User: The target is the SXP/RAL-2 family protein Ani s 5-like cation-binding domain-containing protein.

Target sequence: MLFWFLGSCIFRNVFCLPEFVTKLPTEKKEEYKMLYEKQKDLTRTEFHDLCQNWAENQGAKIKKEYRQYRLSEERYIEKRDRILRKRLDKTNGSDIAKKFLYELLDLQKNMDITLKMYEAAEEEMRNSLTITVLREATKIWNSLDPAHIE

Starting minibinder: VDLHPYQVGPGLYKVPDEEGNRIIVRMTSDELAEWQRLAFRFYMEDDEEEAERLQQRALRLVKRIRRRNQ

This is the structural model for those sequences.
Amino acid sequence: MLFWFLGSCIFRNVFCLPEFVTKLPTEKKEEYKMLYEKQKDLTRTEFHDLCQNWAENQGAKIKKEYRQYRLSEERYIEKRDRILRKRLDKTNGSDIAKKFLYELLDLQKNMDITLKMYEAAEEEMRNSLTITVLREATKIWNSLDPAHIE
Amino acid sequence: VDLHPYQVGPGLYKVPDEEGNRIIVRMTSDELAEWQRLAFRFYMEDDEEEAERLQQRALRLVKRIRRRNQ
């Protein structure tokens, strides 16, 4: 629910496991969950690299499954960006509000920032707007249905 | 003012006070849920007078939370 205002759940948490991980033996599933303890201090690229290292130590099958998962995630991020930009293109709004939302999409696509860096950048972007424009941008954002990417 | 609650730790959120300064307060789950509801209504409200009333309700909630944190 909090993510509907302008935030994004593009950063994972301990309860958002890849599907193939949910099917692993309990011991391996717990090992993977332990990697999430470092997630908040890493970029998404660094976190994917950490998980890739873990997967490479588990044998060929898990290595292949993680690589397929990682490629799927990268494709989802590109697809999400493309779809939301198309929806934003079609939406009426002030130039300032729409520019803010295009910049927000750029920020959400950046795999080389941490969650803390993302939140600081979003806060700075929000502070650059009047509250009237920020409320307009929030209404537009919610109208894009950002949680539903086919 | 921008009502977005930035989480800075377990149960700790950066929110505006009555003067518009961002302060850190500890919120219970119920307090956070009430804050989020008020903030969402504030952003989505088309009537500026009602939006102002929603903002004031949120700021009074912060004042109440600060007193509890003492």

Reply: All structures and binding effects here are computed estimates, untested by experiment.

User: What happens if the binder gets M to I at position 44 and E to R at position 45?

Reply: The variant ranks far worse than its parent, the starting design. Binder M44 rests against target K139 and N142, and E45 makes backbone hydrogen bonds with target R135 and K139. The variant has no reliable placement. Arginine may be repelled by this positive patch, though neither swap is isolated.

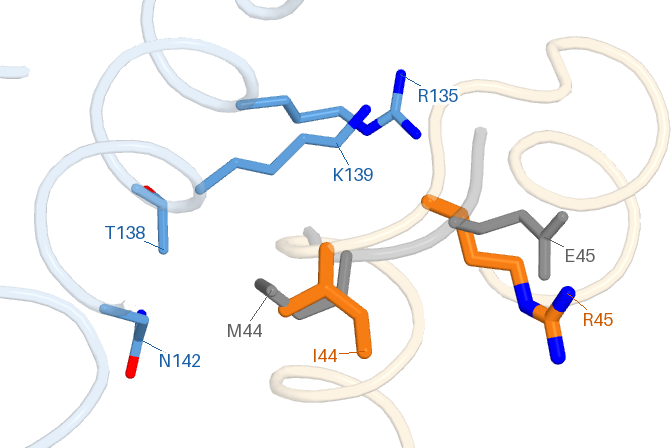
The swaps at positions 44 and 45 are overlaid on the parent's pose, with old side chains gray, new ones orange, and target R135, T138, K139 and N142 blue. Dashes in these pictures mark polar contacts in a single prediction; some don't hold up in repeat predictions, and the text doesn't count them.

User: And Y to M at position 43?

Reply: By the model, this is much less likely to bind. Y43, in the binder's first helix, hydrogen-bonds to target R126 and lies against R135 and T138. Methionine lacks both ring and hydroxyl, which may be why no convincing complex emerges.

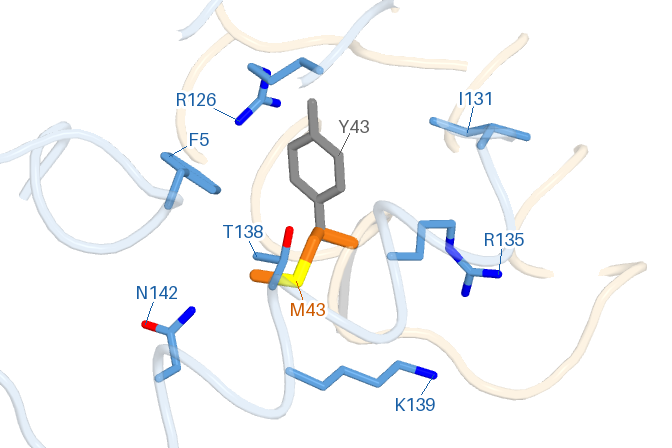
Y to M at position 43 is overlaid on the parent's pose near target R126, R135 and T138.

User: What about K to R at position 14?

Reply: The predicted effect is strongly negative. K14, on the binder's second strand, forms a salt bridge with target E123. Arginine keeps the charge, yet the binding geometry becomes uncertain, so shape may matter too.

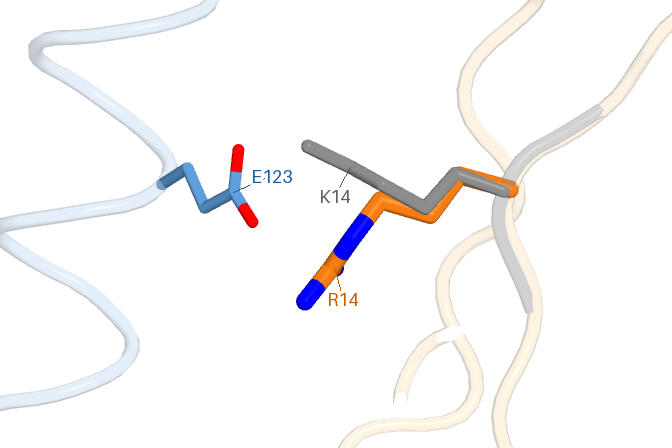
K to R at position 14 appears on the parent's pose beside target E123.

User: How does M to Q at position 44 fare?

Reply: It ranks worse. Where methionine sits against target K139 and N142, glutamine only grazes them and T138. Binder E45 also loses its backbone bond with target K139, although binder H4 and P5 gain contact with target W4. A polar amide probably covers the lysine's hydrocarbon stem less well.

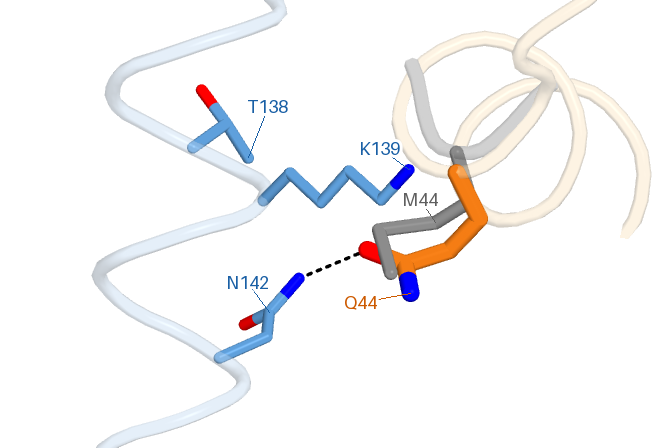
M to Q at position 44 is shown with target T138, K139 and N142.

User: What about D to N at position 2 with F to Y at position 40?

Reply: That pair ranks far worse. Binder D2, in a loop, forms a salt bridge with target R126 and touches L134. Asparagine touches both and hydrogen-bonds to target N127, but loses the bridge. Binder position 40 goes from grazing target N142 to resting on W4, and binder R22 pairs with target E123. The missing charge is a plausible but unproven cause.

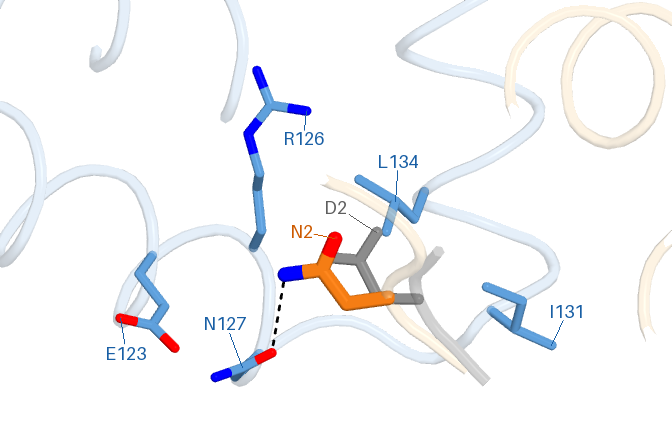
D to N at position 2 is shown with target R126, N127 and L134.

User: And D to K at position 2?

Reply: Binding is far less likely, by the model. No dependable pose remains, plausibly because a positive side chain now faces target R126 in place of its acidic partner.

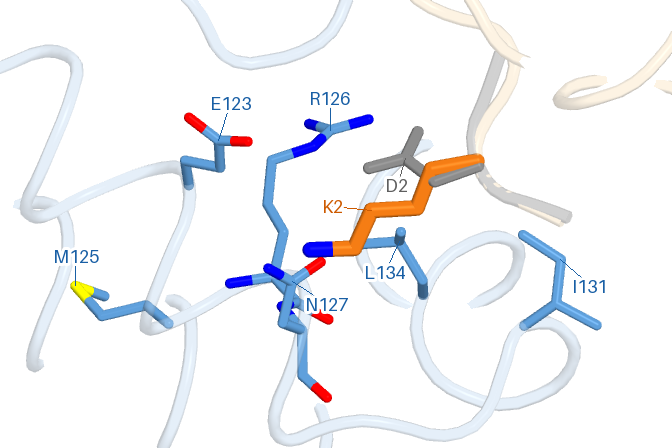
D to K at position 2 is overlaid on the parent's pose near target R126 and L134.

User: What do H to Y at position 4 and F to I at position 42 do?

Reply: Their predicted effect is strongly negative. Binder loop residue H4 leans on target R126, while binder F42 covers target I131 and R135 and makes a backbone hydrogen bond with the latter. The variant cannot be placed reliably, and either swap could be responsible.

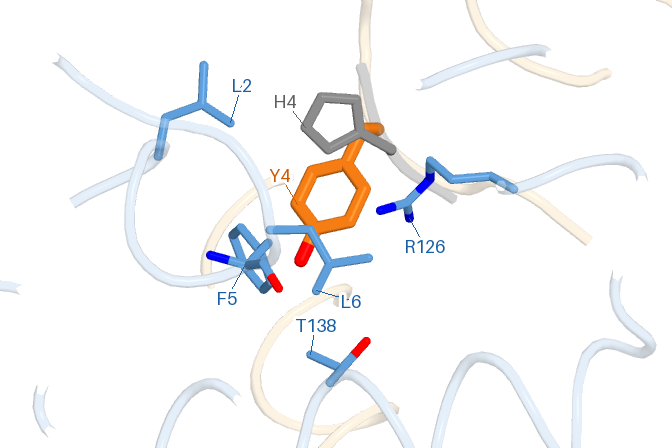
H to Y at position 4 appears on the parent's pose with target L2, F5 and R126.

User: What about F to W at position 42?

Reply: It ranks far worse, with no trustworthy pose. Tryptophan is still aromatic, but its larger ring may not fit where phenylalanine meets target I131 and R135.

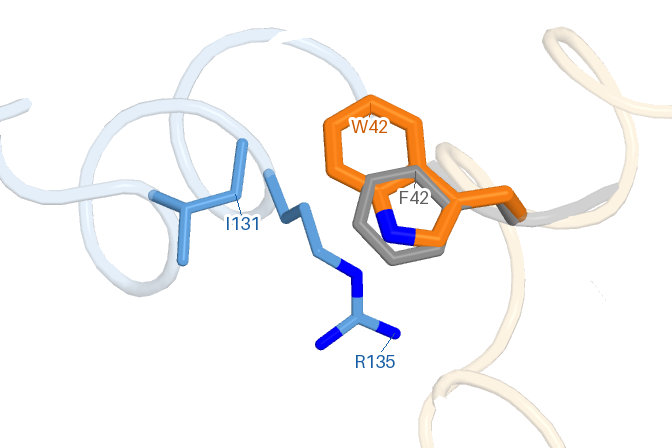
F to W at position 42 is overlaid on the parent's pose beside target I131 and R135.

User: And D to V at position 2 plus F to R at position 42?

Reply: The model makes this much less likely to bind, and its placement is unresolved. Valine cannot form a salt bridge with target R126, and arginine brings like charge toward target R135. Both could contribute.

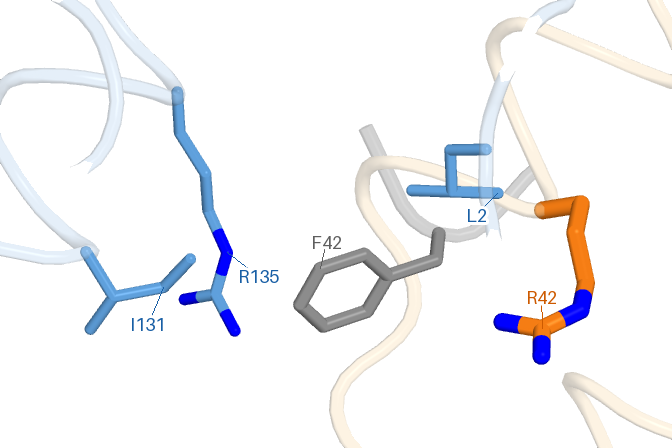
F to R at position 42 is shown with target L2, I131 and R135.

User: How about S to E at position 29 and F to H at position 40?

Reply: This variant ranks better and becomes the parent, carrying both swaps forward. Both lie in the binder's first helix. Position 29 has no lasting target contact before or after, and histidine, like phenylalanine, only brushes target N142. The contacts don't explain the gain.

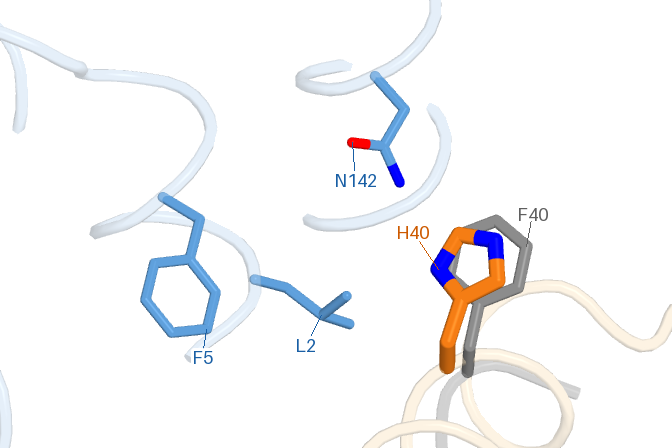
F to H at position 40 is shown with target L2, F5 and N142.

User: On that parent, what about D to N at position 2 with K to R at position 14?

Reply: The predicted effect is strongly negative. Asparagine again trades the salt bridge with target R126 for a hydrogen bond to N127. Binder R14 keeps the bridge to target E123, joined by binder R22, and binder Y6 gains contacts with target E122 and R126. However, binder Y43, M44 and E45 lose their respective links to target R126, N142 and K139, suggesting a wider disturbance.

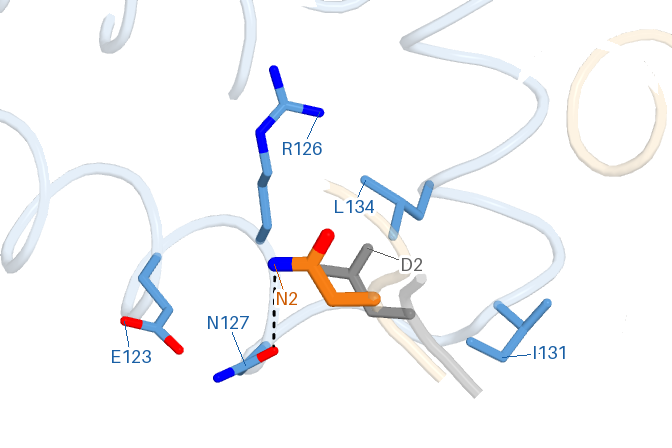
D to N at position 2 is drawn with target E123, R126, N127 and L134.

User: And F to L at position 42 with Y to A at position 43?

Reply: Together they rank far worse, leaving no credible pose. Removing both rings probably strips packing from target I131, R135 and T138, and alanine cannot replace tyrosine's hydrogen bond to target R126.

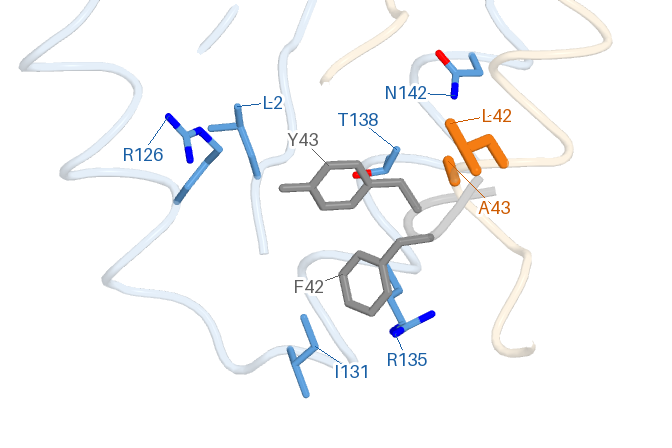
F to L at position 42 and Y to A at position 43 appear with target R126, I131, R135 and T138.

User: What does E to D at position 45 do?

Reply: It makes the design more likely to bind, by the model, and joins the parent. This loop residue keeps its backbone hydrogen bonds with target R135 and K139, while binder H4 gains contact with target W4. The shorter acid may settle the loop while preserving a suitable charge, though its own contacts reveal no cause.

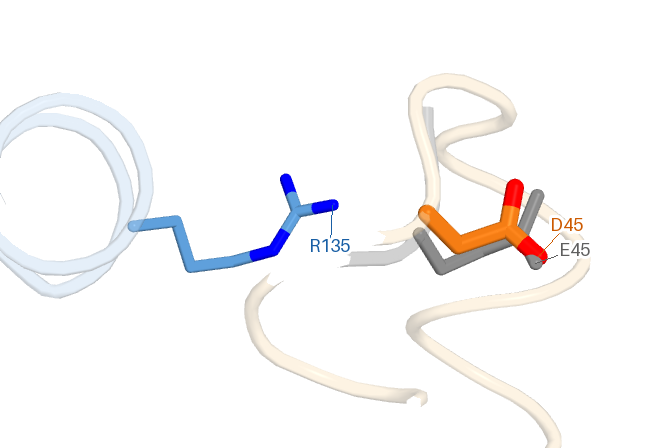
E to D at position 45 is shown beside target R135.

User: What about Q to K at position 7 and N to K at position 21?

Reply: The pair ranks worse. Position 7, on the binder's first strand, goes from grazing target E119 to lying against W4. Position 21, on the third strand, makes no steady contact either way. Binder Y6 loses its packing against target E119 and its hydrogen bonds to E122 and the E123 backbone.

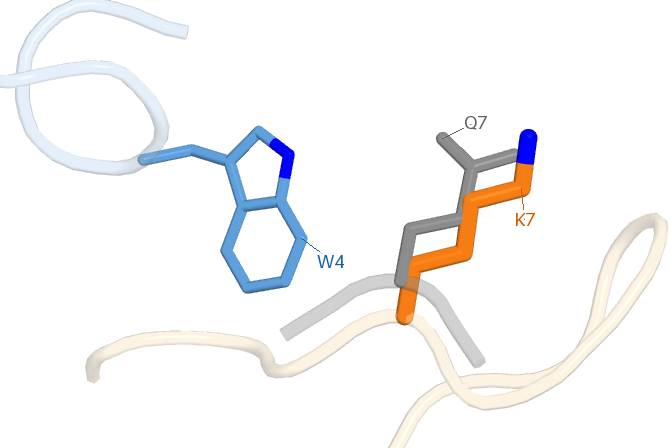
Q to K at position 7 is shown with target W4.

User: And Q to K at position 7 alone?

Reply: The predicted effect is negative. Glutamine's light touch on target E119 gives way to no stable contact, and binder Y6 loses the same interactions. This swap therefore seems sufficient to unsettle its neighbor.

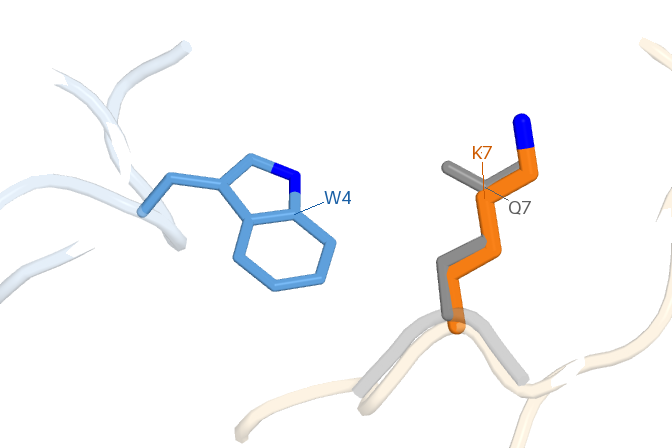
Q to K at position 7 is drawn alongside target W4.

User: How does P to L at position 5 fare?

Reply: It ranks about the same, so the parent stays. The loop proline rests on target W4, whereas leucine just skims target F5. That proline contact appears dispensable.

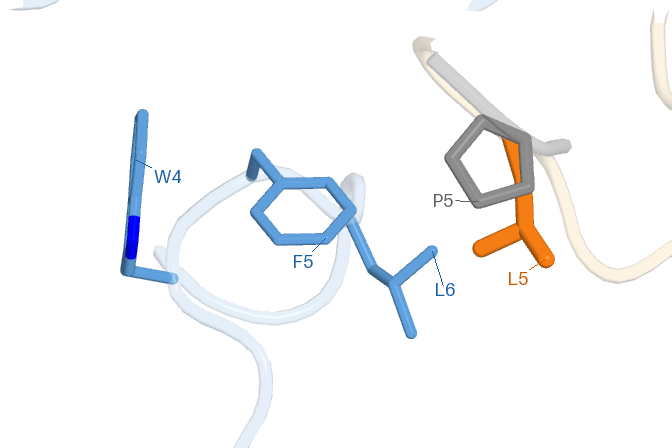
P to L at position 5 is shown with target W4, F5 and L6.

User: What about Q to K at position 7 with R to D at position 37?

Reply: By the model, it is less likely to bind. Binder K7 has no steady target contact, nor does helix position 37 in either form. Binder Y6 gains a hydrogen bond to target R126 but again loses its E119 packing and its bonds to E122 and the E123 backbone.

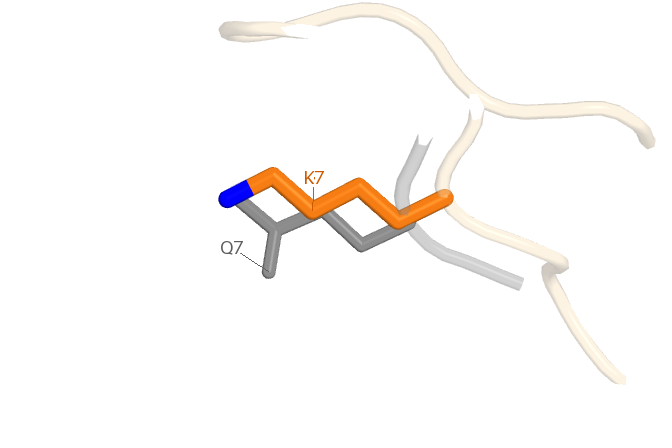
Q to K at position 7 is shown with no target residue near enough to draw.

User: And Q to K at position 7 with V to S at position 8?

Reply: This ranks worse. Binder K7 loses the faint contact with target E119, and its strand neighbor at position 8 engages the target neither before nor after. Binder Y6 loses its hydrogen bonds to target E122 and the E123 backbone, as in every variant with K7.

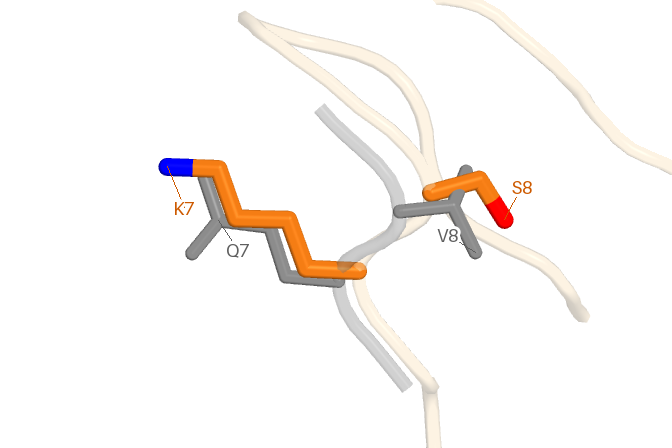
Q to K at position 7 and V to S at position 8 appear with no target residue close enough to draw.

User: Which design is best overall?

Reply: The one with S to E at position 29, F to H at position 40 and E to D at position 45. It ranks far better than the start, with a confidently predicted interface. In this complex, binder H40 touches target M1 and L2 and hydrogen-bonds to the M1 backbone.

Its sequence: VDLHPYQVGPGLYKVPDEEGNRIIVRMTEDELAEWQRLAHRFYMDDDEEEAERLQQRALRLVKRIRRRNQ

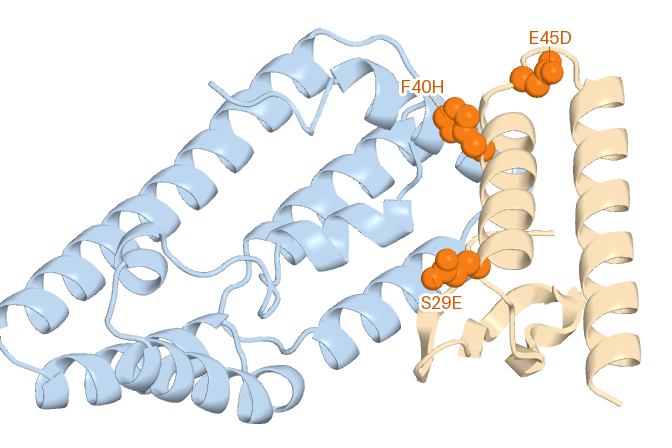
The whole complex shows the target in pale blue, the binder in pale orange, and side chains changed from the start as orange spheres.

User: What does this target want from a binder?

Reply: The predictions favor matched charges around a closely packed core. Binder D2, D46 and E48 pair with target R126, K139 and R135, respectively, and binder K14 pairs with target E123. The binder's core favors phenylalanine at 42, tyrosine's ring and hydroxyl at 43, and flexible, nonpolar methionine at 44, followed by a short acid at 45. Glutamine at 7 appears to help binder Y6 keep its hydrogen bonds, while E29 and H40 are supported only as a pair.

In the binder, the predictions argue against losing the acid at 2, replacing either ring at 42 or 43, glutamine at 44 and lysine at 7. Even conservative choices, such as arginine at 14 or tryptophan at 42, can carry a large predicted cost.